The target is a restriction endonuclease type IV Mrr domain-containing protein from Alphaproteobacteria.

Target sequence: MSGFGSGFGPGFGPGFQRGDEAPPALLLQSLVTAGSHVSEGARIVAVTVPWLAIVGEIARDPDFLFHFAEAPRKFEEFIAGAYEEAGYEVVLTPQSGDRGRDVIASKDGFGSVRILDQVKAYSPGRLVGHDELRAMLGVLAGDQNASKAVITTTSAFRPGVLTSPEFTKFMPYRMELKDGPALLTWLAELRKPKAPQ

Starting nanobody (VHH), numbered sequentially along the chain: DVQLVESGGGLVQPGGSLRLSCVASGFTFSEYWMGWVRQAPGKGLEWVSDIDGSTGTDYADSVKGRFAISRDNAKNTLYLQMNRLKPEDTAVYYCARGELYTGEIGYAGQGTQVTVSS

Backbone model:
Amino acid sequence: MSGFGSGFGPGFGPGFQRGDEAPPALLLQSLVTAGSHVSEGARIVAVTVPWLAIVGEIARDPDFLFHFAEAPRKFEEFIAGAYEEAGYEVVLTPQSGDRGRDVIASKDGFGSVRILDQVKAYSPGRLVGHDELRAMLGVLAGDQNASKAVITTTSAFRPGVLTSPEFTKFMPYRMELKDGPALLTWLAELRKPKAPQ
Amino acid sequence: DVQLVESGGGLVQPGGSLRLSCVASGFTFSEYWMGWVRQAPGKGLEWVSDIDGSTGTDYADSVKGRFAISRDNAKNTLYLQMNRLKPEDTAVYYCARGELYTGEIGYAGQGTQVTVSS
Repeated sequence: MSGFGSGFGPGFGPGFQRGDEAPPALLLQSLVTAGSHVSEGARIVAVTVPWLAIVGEIARDPDFLFHFAEAPRKFEEFIAGAYEEAGYEVVLTPQSGDRGRDVIASKDGFGSVRILDQVKAYSPGRLVGHDELRAMLGVLAGDQNASKAVITTTSAFRPGVLTSPEFTKFMPYRMELKDGPALLTWLAELRKPKAPQ
Repeated sequence: DVQLVESGGGLVQPGGSLRLSCVASGFTFSEYWMGWVRQAPGKGLEWVSDIDGSTGTDYADSVKGRFAISRDNAKNTLYLQMNRLKPEDTAVYYCARGELYTGEIGYAGQGTQVTVSS
């Protein structure tokens, strides 16, 4: 894997201006390590070396995120890994296609929380819109134990959803939207060393 | 350099139609979501419609069913078909290029005047 210097073709537009593509090998490898299986999917117990390498690539070139559009399941693994690194108990659901919950992140104990994250690995210029948010509200309503719904995307949300009372009345406590900049901020926080005990 | 050049505005009677065009240059057009915003006399900017690089479109409630946004990526051109025009549609219409990572507008053109009056 190289940072740059290969003759890989650029992606679309200014977001893909470098001459090398991210190596397909990183996206062909497991990004998380599964432990036990539960009814909702596979328990994630660790991130992998490829996961860490991808975080490094994103820090050097945020446009790396758009390569996940070619491997949407890997973006689900990637986000599951981020929740694991953030200290959640994580379940990665089976690859179900177009249904509601890709990553379930929970913490038990005082102030228990159960987060349902729907992951959208979109190409540049494709936006997450009203139908995706409405579907996620339906998922949230159907899970009595859920604390919060999250939609995480490599791209952005339509202007209309960001200002609509239909959705903003659930924010930030019941619904949260993570676009590319929010994801980059989160990943940067996850890379900081923990304070010693 | 990013350029967005609008055309197709003019004076039209209520109930009439206009088609706005916006020719884009200086960036890879197909990789950006695009939109139309307008500013009526004495008012702030109002979002009208947007279209992503695929097929997704969205419209403000005030124009839904009357306006149709489209794009021709081979010609680097954004369109707004405006039908059943009303006096309240009178405004300067701006072609806008969205940000790659947000729902915010990064660039806008000079605008084209649309006047709906009998």

All structures and outcomes described here are predictions from a structural model, and none has been verified by measurement.

## Mutant 1: D to S at position 52

In this model, D to S at position 52 appears to leave the binder worse at binding the target. In the starting design, the binder's D52 lies against target loop residues R126 and L127 and hydrogen-bonds to the L127 backbone. The mutant cannot be placed reliably on the target. Serine is shorter and uncharged, so it probably fails to reproduce what aspartate does beside that arginine. The starting design remains the running best.

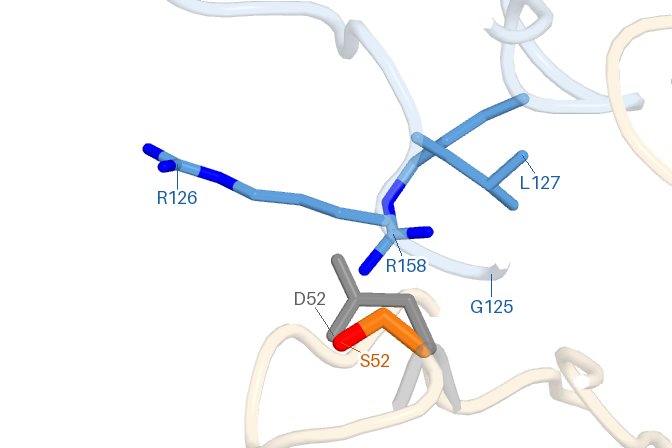
D to S at position 52, laid onto the earlier pose, with the old side chain gray, the new one orange and target residues G125, R126, L127 and R158 blue. These views use one predicted model apiece and draw its polar contacts as dashes; the description keeps to bonds found in a majority of the models.

## Mutant 2: D to L at position 58

Judged against the running best, the mutant with D to L at position 58 has a looser predicted hold. The binder's D58 hydrogen-bonds to target H130 and rests against target R158. With leucine, no dependable pose emerges. A hydrocarbon side chain cannot make that hydrogen bond and is likely a poorer neighbour for arginine's positive charge. Aspartate stays.

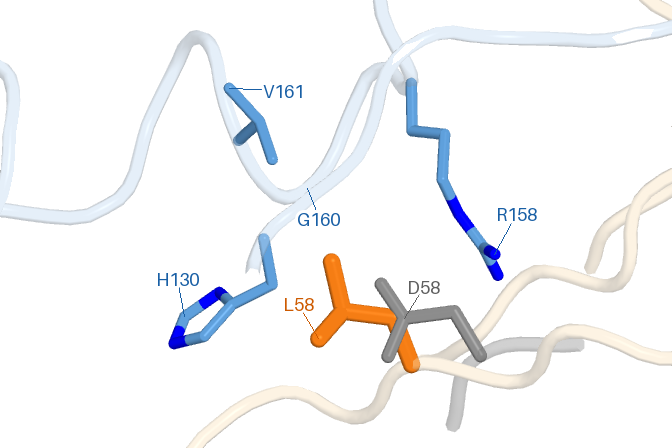
D to L at position 58, with target residues H130, R158, G160 and V161.

## Mutant 3: W to Q at position 33

Change W to Q at position 33 and the nanobody ends up a weaker binder in the prediction. Its W33 packs against target L127 and P159, whereas the mutant's placement is uncertain. Leucine and proline offer nonpolar surfaces that suit a broad aromatic ring, and a smaller, flexible, polar glutamine presumably covers them poorly. Tryptophan is kept.

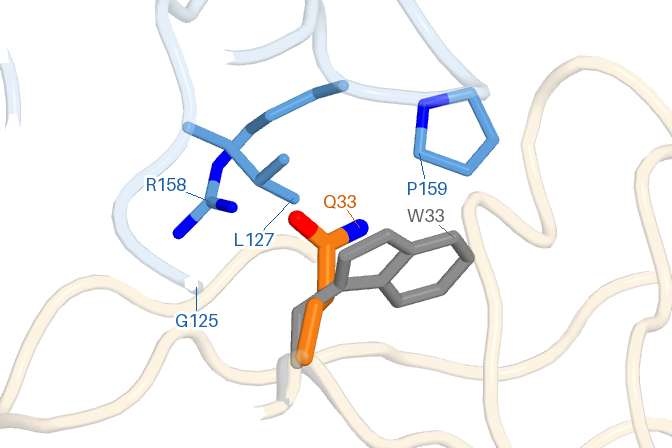
W to Q at position 33, laid onto the earlier pose, with target residues G125, L127, R158 and P159.

## Mutant 4: T to S at position 28

Modelling T to S at position 28 suggests essentially unchanged binding. The binder's T28 has no consistent contact with the target, and serine only grazes target P14. The mutation removes a methyl group and keeps the hydroxyl, a small change at a position that seems to contribute little. It is not carried forward.

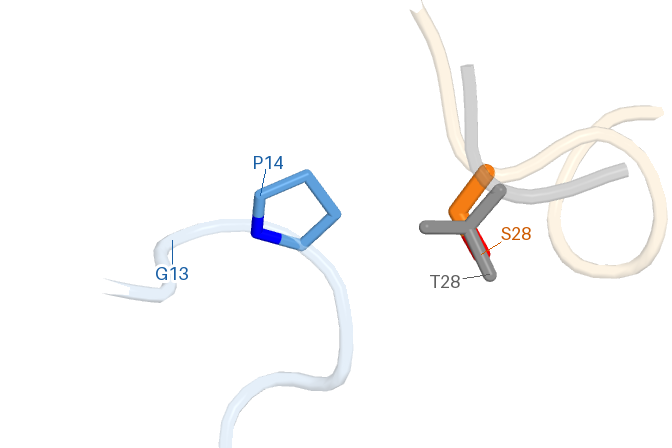
T to S at position 28, with target residues G13 and P14.

## Mutant 5: E to Y at position 31

For E to Y at position 31, the computed result is no real change from the running best. The backbone of the binder's E31 hydrogen-bonds to the backbone of target G125. Tyrosine keeps this bond and adds packing against target F16 and Q17, without evident benefit. The useful contact here may be the main-chain one, which either residue can supply. Glutamate remains.

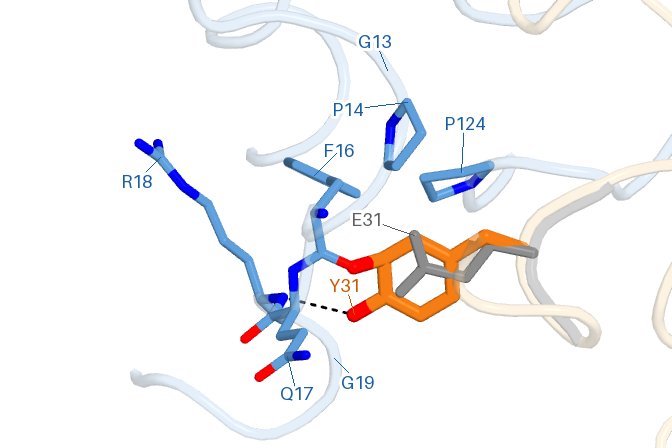
E to Y at position 31, with target residues including F16, Q17 and P124.

## Mutant 6: D to E at position 50

What D to E at position 50 does to predicted binding is reduce it. The binder's D50 forms a salt bridge with target R158, and with glutamate the model finds no convincing arrangement of the complex. Both side chains are negative, but glutamate is one methylene longer. The likely lesson is that this salt bridge depends on reach as well as charge. D50 is retained.

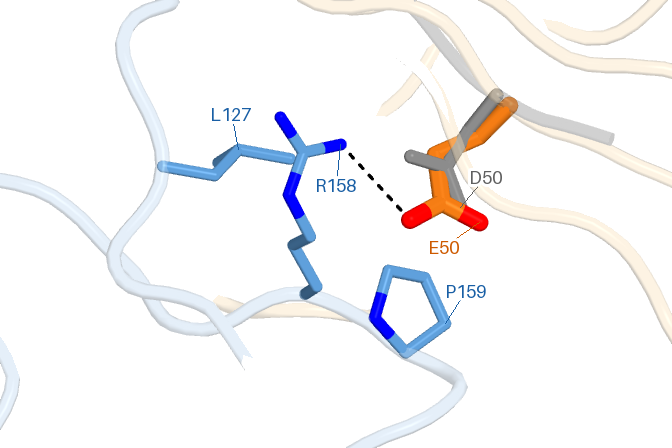
D to E at position 50, with target residues L127, R158 and P159.

## Mutant 7: L to D at position 100

In the model, L to D at position 100 appears to make the binder worse at binding. Its L100 only brushes target F66, P124, S155 and A156, and the mutant has no trustworthy pose. Such light contacts do not fully explain the loss. One possibility is that aspartate pays to shed water near a largely nonpolar patch with no positive partner. Leucine stays.

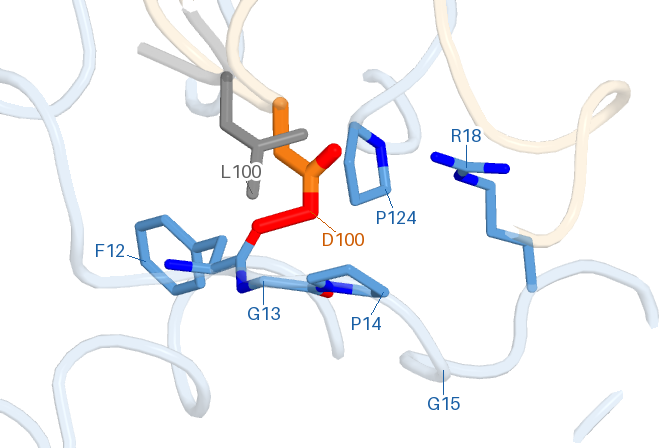
L to D at position 100, with target residues including F12, P14, R18 and P124.

## Mutant 8: G to W at position 103

Compared with the running best, G to W at position 103 gives a looser modelled grip on the target. The binder's G103 sits just within reach of target A156, F157, P159 and L162. With tryptophan, the complex is no longer well defined. Those mostly nonpolar neighbours might seem to invite a ring, but there may be too little room for the largest side chain. Glycine is kept.

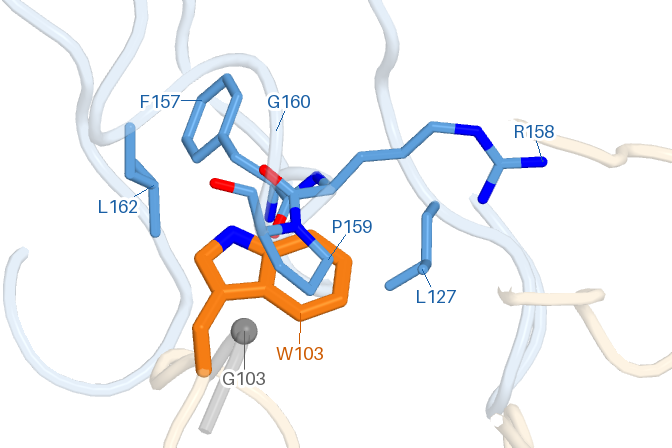
G to W at position 103, laid onto the earlier pose, with target residues including F157, P159 and L162.

## Mutant 9: G to S at position 53

Change G to S at position 53 and the nanobody is predicted to become a far stronger binder. Its G53 makes a main-chain hydrogen bond to the backbone of target G125. Serine preserves that bond, packs against G125, and adds hydrogen bonds to the target backbone at P124, G125 and R126.

A loop often leaves backbone polar groups available to a partner, and a small hydroxyl seems well sized to reach them here without crowding. This mutant becomes the running best, and S53 is carried forward.

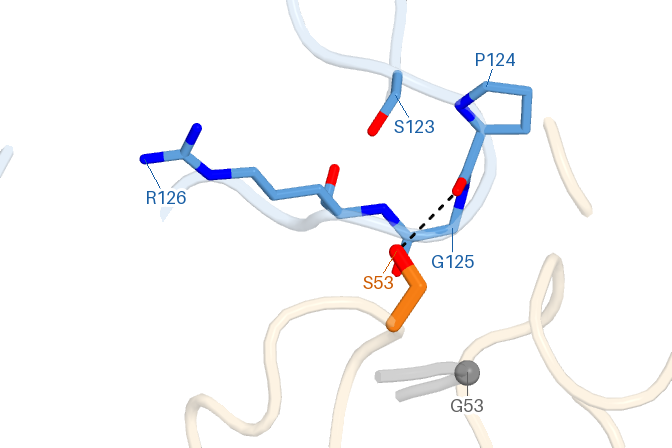
G to S at position 53, with target residues S123, P124, G125 and R126.

## Mutant 10: E to M at position 99

The calculation for E to M at position 99 suggests poorer binding than the running best. The binder's E99 makes only glancing contact with target F12, and methionine makes no lasting contact. The mutation removes a negative charge, but the contacts do not explain the outcome. Glutamate is retained.

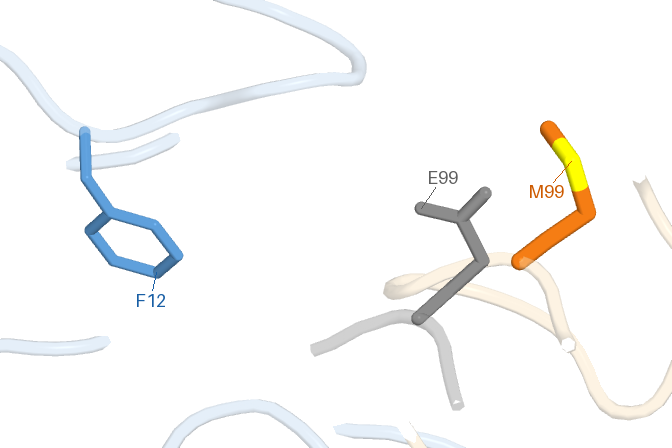
E to M at position 99, with target residue F12.

## Mutant 11: G to W at position 106

For G to W at position 106, the prediction is a step back from the running best. Neither residue steadily touches the target. Elsewhere, the binder's L100 gains packing against target F66 and P124, so the contacts do not account for the loss. Replacing a flexible glycine with a bulky residue may strain the binder's own loop. The mutation is dropped.

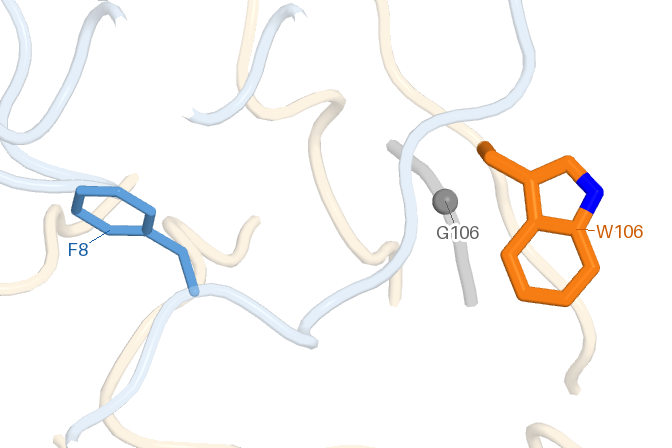
G to W at position 106, with target residue F8.

## Mutant 12: D to L at position 52

The expected effect of D to L at position 52 is to reduce binding sharply. In the running best, the binder's D52 packs against target R126 and L127, hydrogen-bonds to the L127 backbone, and now also forms a salt bridge with target R158. Leucine lies against L127 and R158 but can make neither polar interaction.

The binder also shifts. Its W47 gains packing against target P159, but its E31 and S53 lose their main-chain bonds to target G125, and S53 loses its bond to the target P124 backbone. Together with the serine mutant at position 52, this suggests that the carboxylate helps align the binder with the target loop. D52 stays.

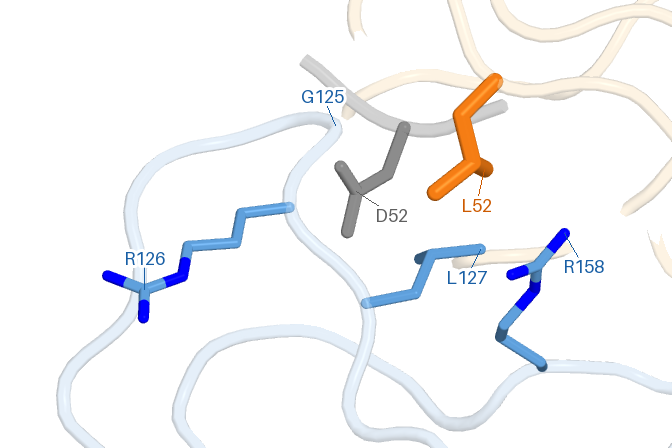
D to L at position 52, with target residues G125, R126, L127 and R158.

## Mutant 13: Y to H at position 101

In this model, Y to H at position 101 appears to leave the binder better at binding the target. Its Y101 packs against target F12, P62, F66 and P181 and hydrogen-bonds to target D63. Histidine gives up the F12 contact and keeps the rest, while the binder's neighbouring L100 gains packing against F66.

Both side chains combine a flat ring with a hydrogen-bond donor, which suits a nonpolar patch next to an aspartate. The smaller ring may simply fit it more comfortably. H101 joins S53 in the new running best.

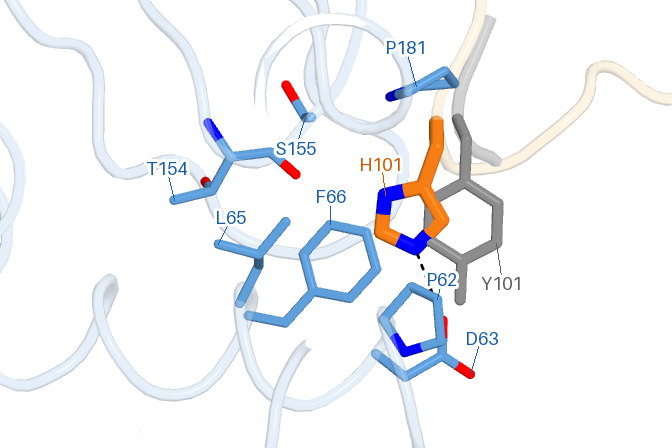
Y to H at position 101, with target residues including P62, D63, F66 and P181.

## Mutant 14: E to N at position 31

Judged against the running best, the mutant with E to N at position 31 has a predicted hold that is neither firmer nor looser. Asparagine keeps the backbone bond to target G125 and adds packing against target P124. Elsewhere, the binder's H101 gains contact with target G180, while its D58 loses the hydrogen bond to target H130. These changes may offset each other, and as with tyrosine, the side chain at position 31 seems to matter little. E31 remains.

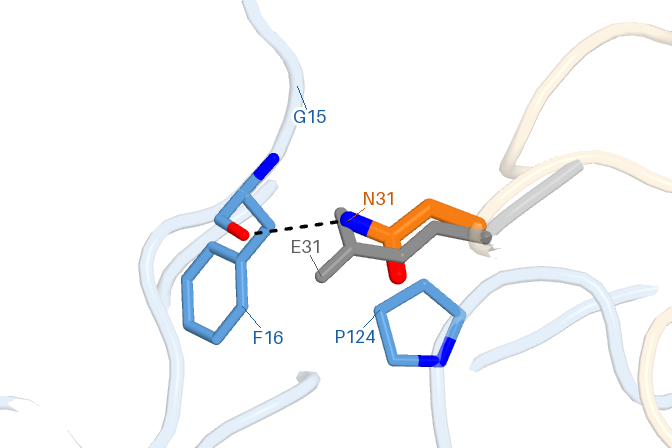
E to N at position 31, with the old binder laid onto the new pose beside target residues G15, F16 and P124.

## Mutant 15: W to V at position 33

Change W to V at position 33 and the modelled binder ends up far weaker. Tryptophan spans target L127 and P159, whereas the valine mutant cannot be positioned with any certainty. Valine is nonpolar, so hydrophobicity alone appears insufficient. Since glutamine also fares worse, the size and flat shape of the ring probably matter. W33 is kept.

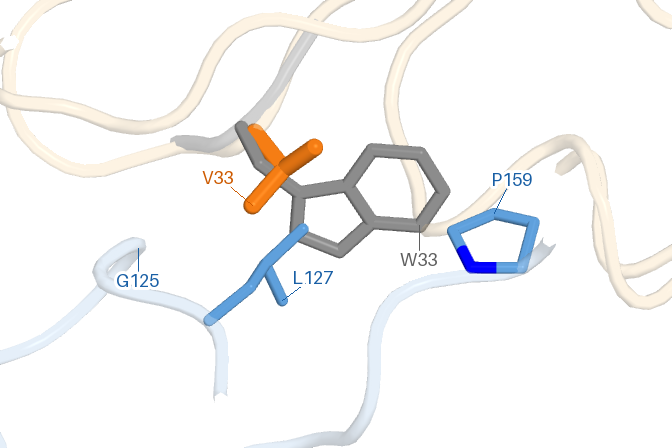
W to V at position 33, laid onto the earlier pose, with target residues G125, L127 and P159.

## Mutant 16: S to D at position 53

Modelling S to D at position 53 points to poorer binding. The binder's serine hydrogen-bonds to the target backbone at P124, G125 and R126, and of these three bonds aspartate keeps only the one to R126. The separate main-chain bond to G125 survives, as does packing there.

The pose shifts, with D53 gaining a hydrogen bond to target S123 and packing against target R126, and the binder's D58 settling against target H130. These gains apparently do not compensate. Unlike the serine hydroxyl, a carboxylate cannot donate hydrogen bonds to backbone carbonyls, and glycine has no side chain to do so, which may explain why serine is preferred to both. S53 stays.

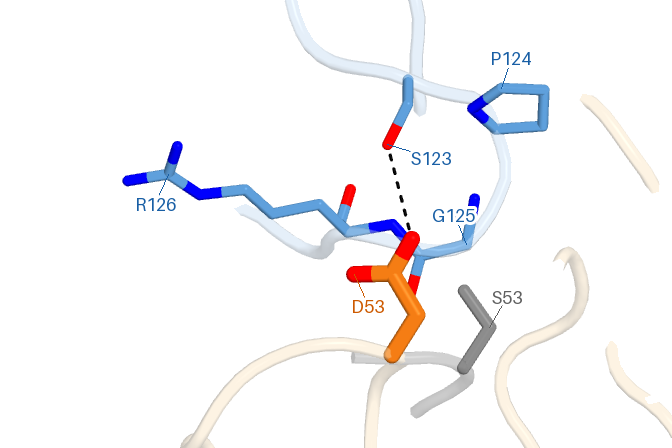
S to D at position 53, with target residues S123, P124, G125 and R126.

## Mutant 17: I to F at position 105

For I to F at position 105, the computed result is an improvement on the running best. Neither side chain has a persistent contact with the target, so direct contacts do not explain the gain. The binder's W33 does acquire packing against target G125, and phenylalanine may act indirectly by adjusting how the binder's loops sit together. F105 is carried forward.

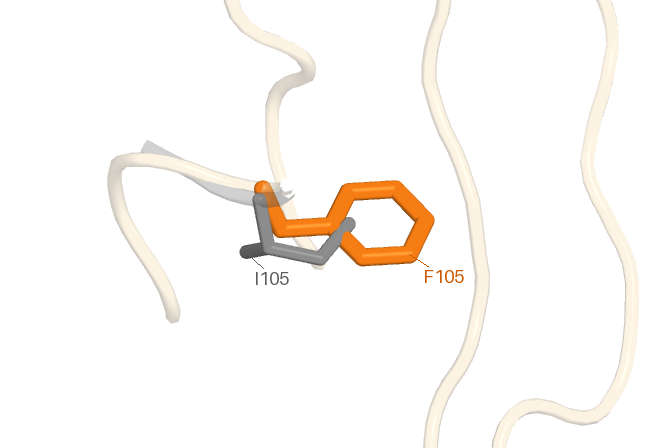
I to F at position 105, with no target residue close enough to be drawn.

## The resulting design

The best design overall carries G to S at position 53, Y to H at position 101 and I to F at position 105. It is predicted to bind far better than the starting design, and its interface is modelled with confidence.

Final sequence: DVQLVESGGGLVQPGGSLRLSCVASGFTFSEYWMGWVRQAPGKGLEWVSDIDSSTGTDYADSVKGRFAISRDNAKNTLYLQMNRLKPEDTAVYYCARGELHTGEFGYAGQGTQVTVSS

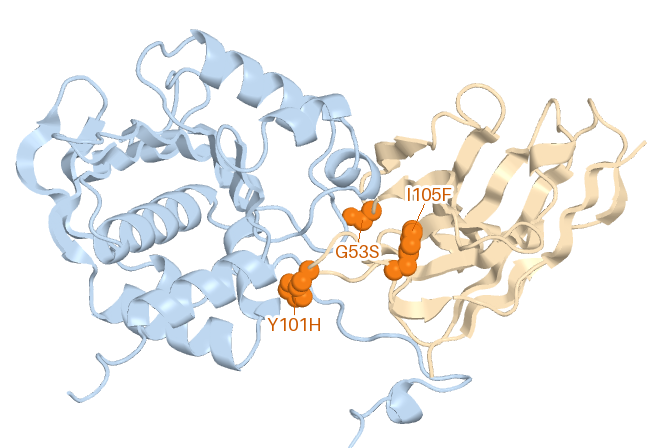
The whole final complex, with the target pale blue, the binder pale orange and the side chains that differ from the start (S53, H101 and F105) as orange spheres.

## What this target wants from a binder

Along the target loop from P124 to L127, the predictions favor hydrogen bonds to the backbone, supplied by a small hydroxyl at binder position 53, aspartate at 52 and the main chain at 31. Around target R158 and H130, they favor aspartates at binder positions 50, 52 and 58. Across target L127 and P159, they favor the broad ring of the binder's W33. At the helical patch of target P62, D63, F66 and P181, they favor a compact hydrogen-bonding ring at binder position 101, with histidine ahead of tyrosine. Phenylalanine at binder position 105 appears to help indirectly, while positions 28 and 31 tolerate the mutations tried.

In the binder, the predictions disfavor removing the carboxylate at 52 or 58, lengthening it at 50, shrinking the side chain at 33, placing aspartate at 53 or 100, putting methionine at 99, and replacing glycine with tryptophan at 103 or 106. Extra contacts alone do not ensure better predicted binding: the favored side chains appear to match their site in size, charge and hydrogen bonding.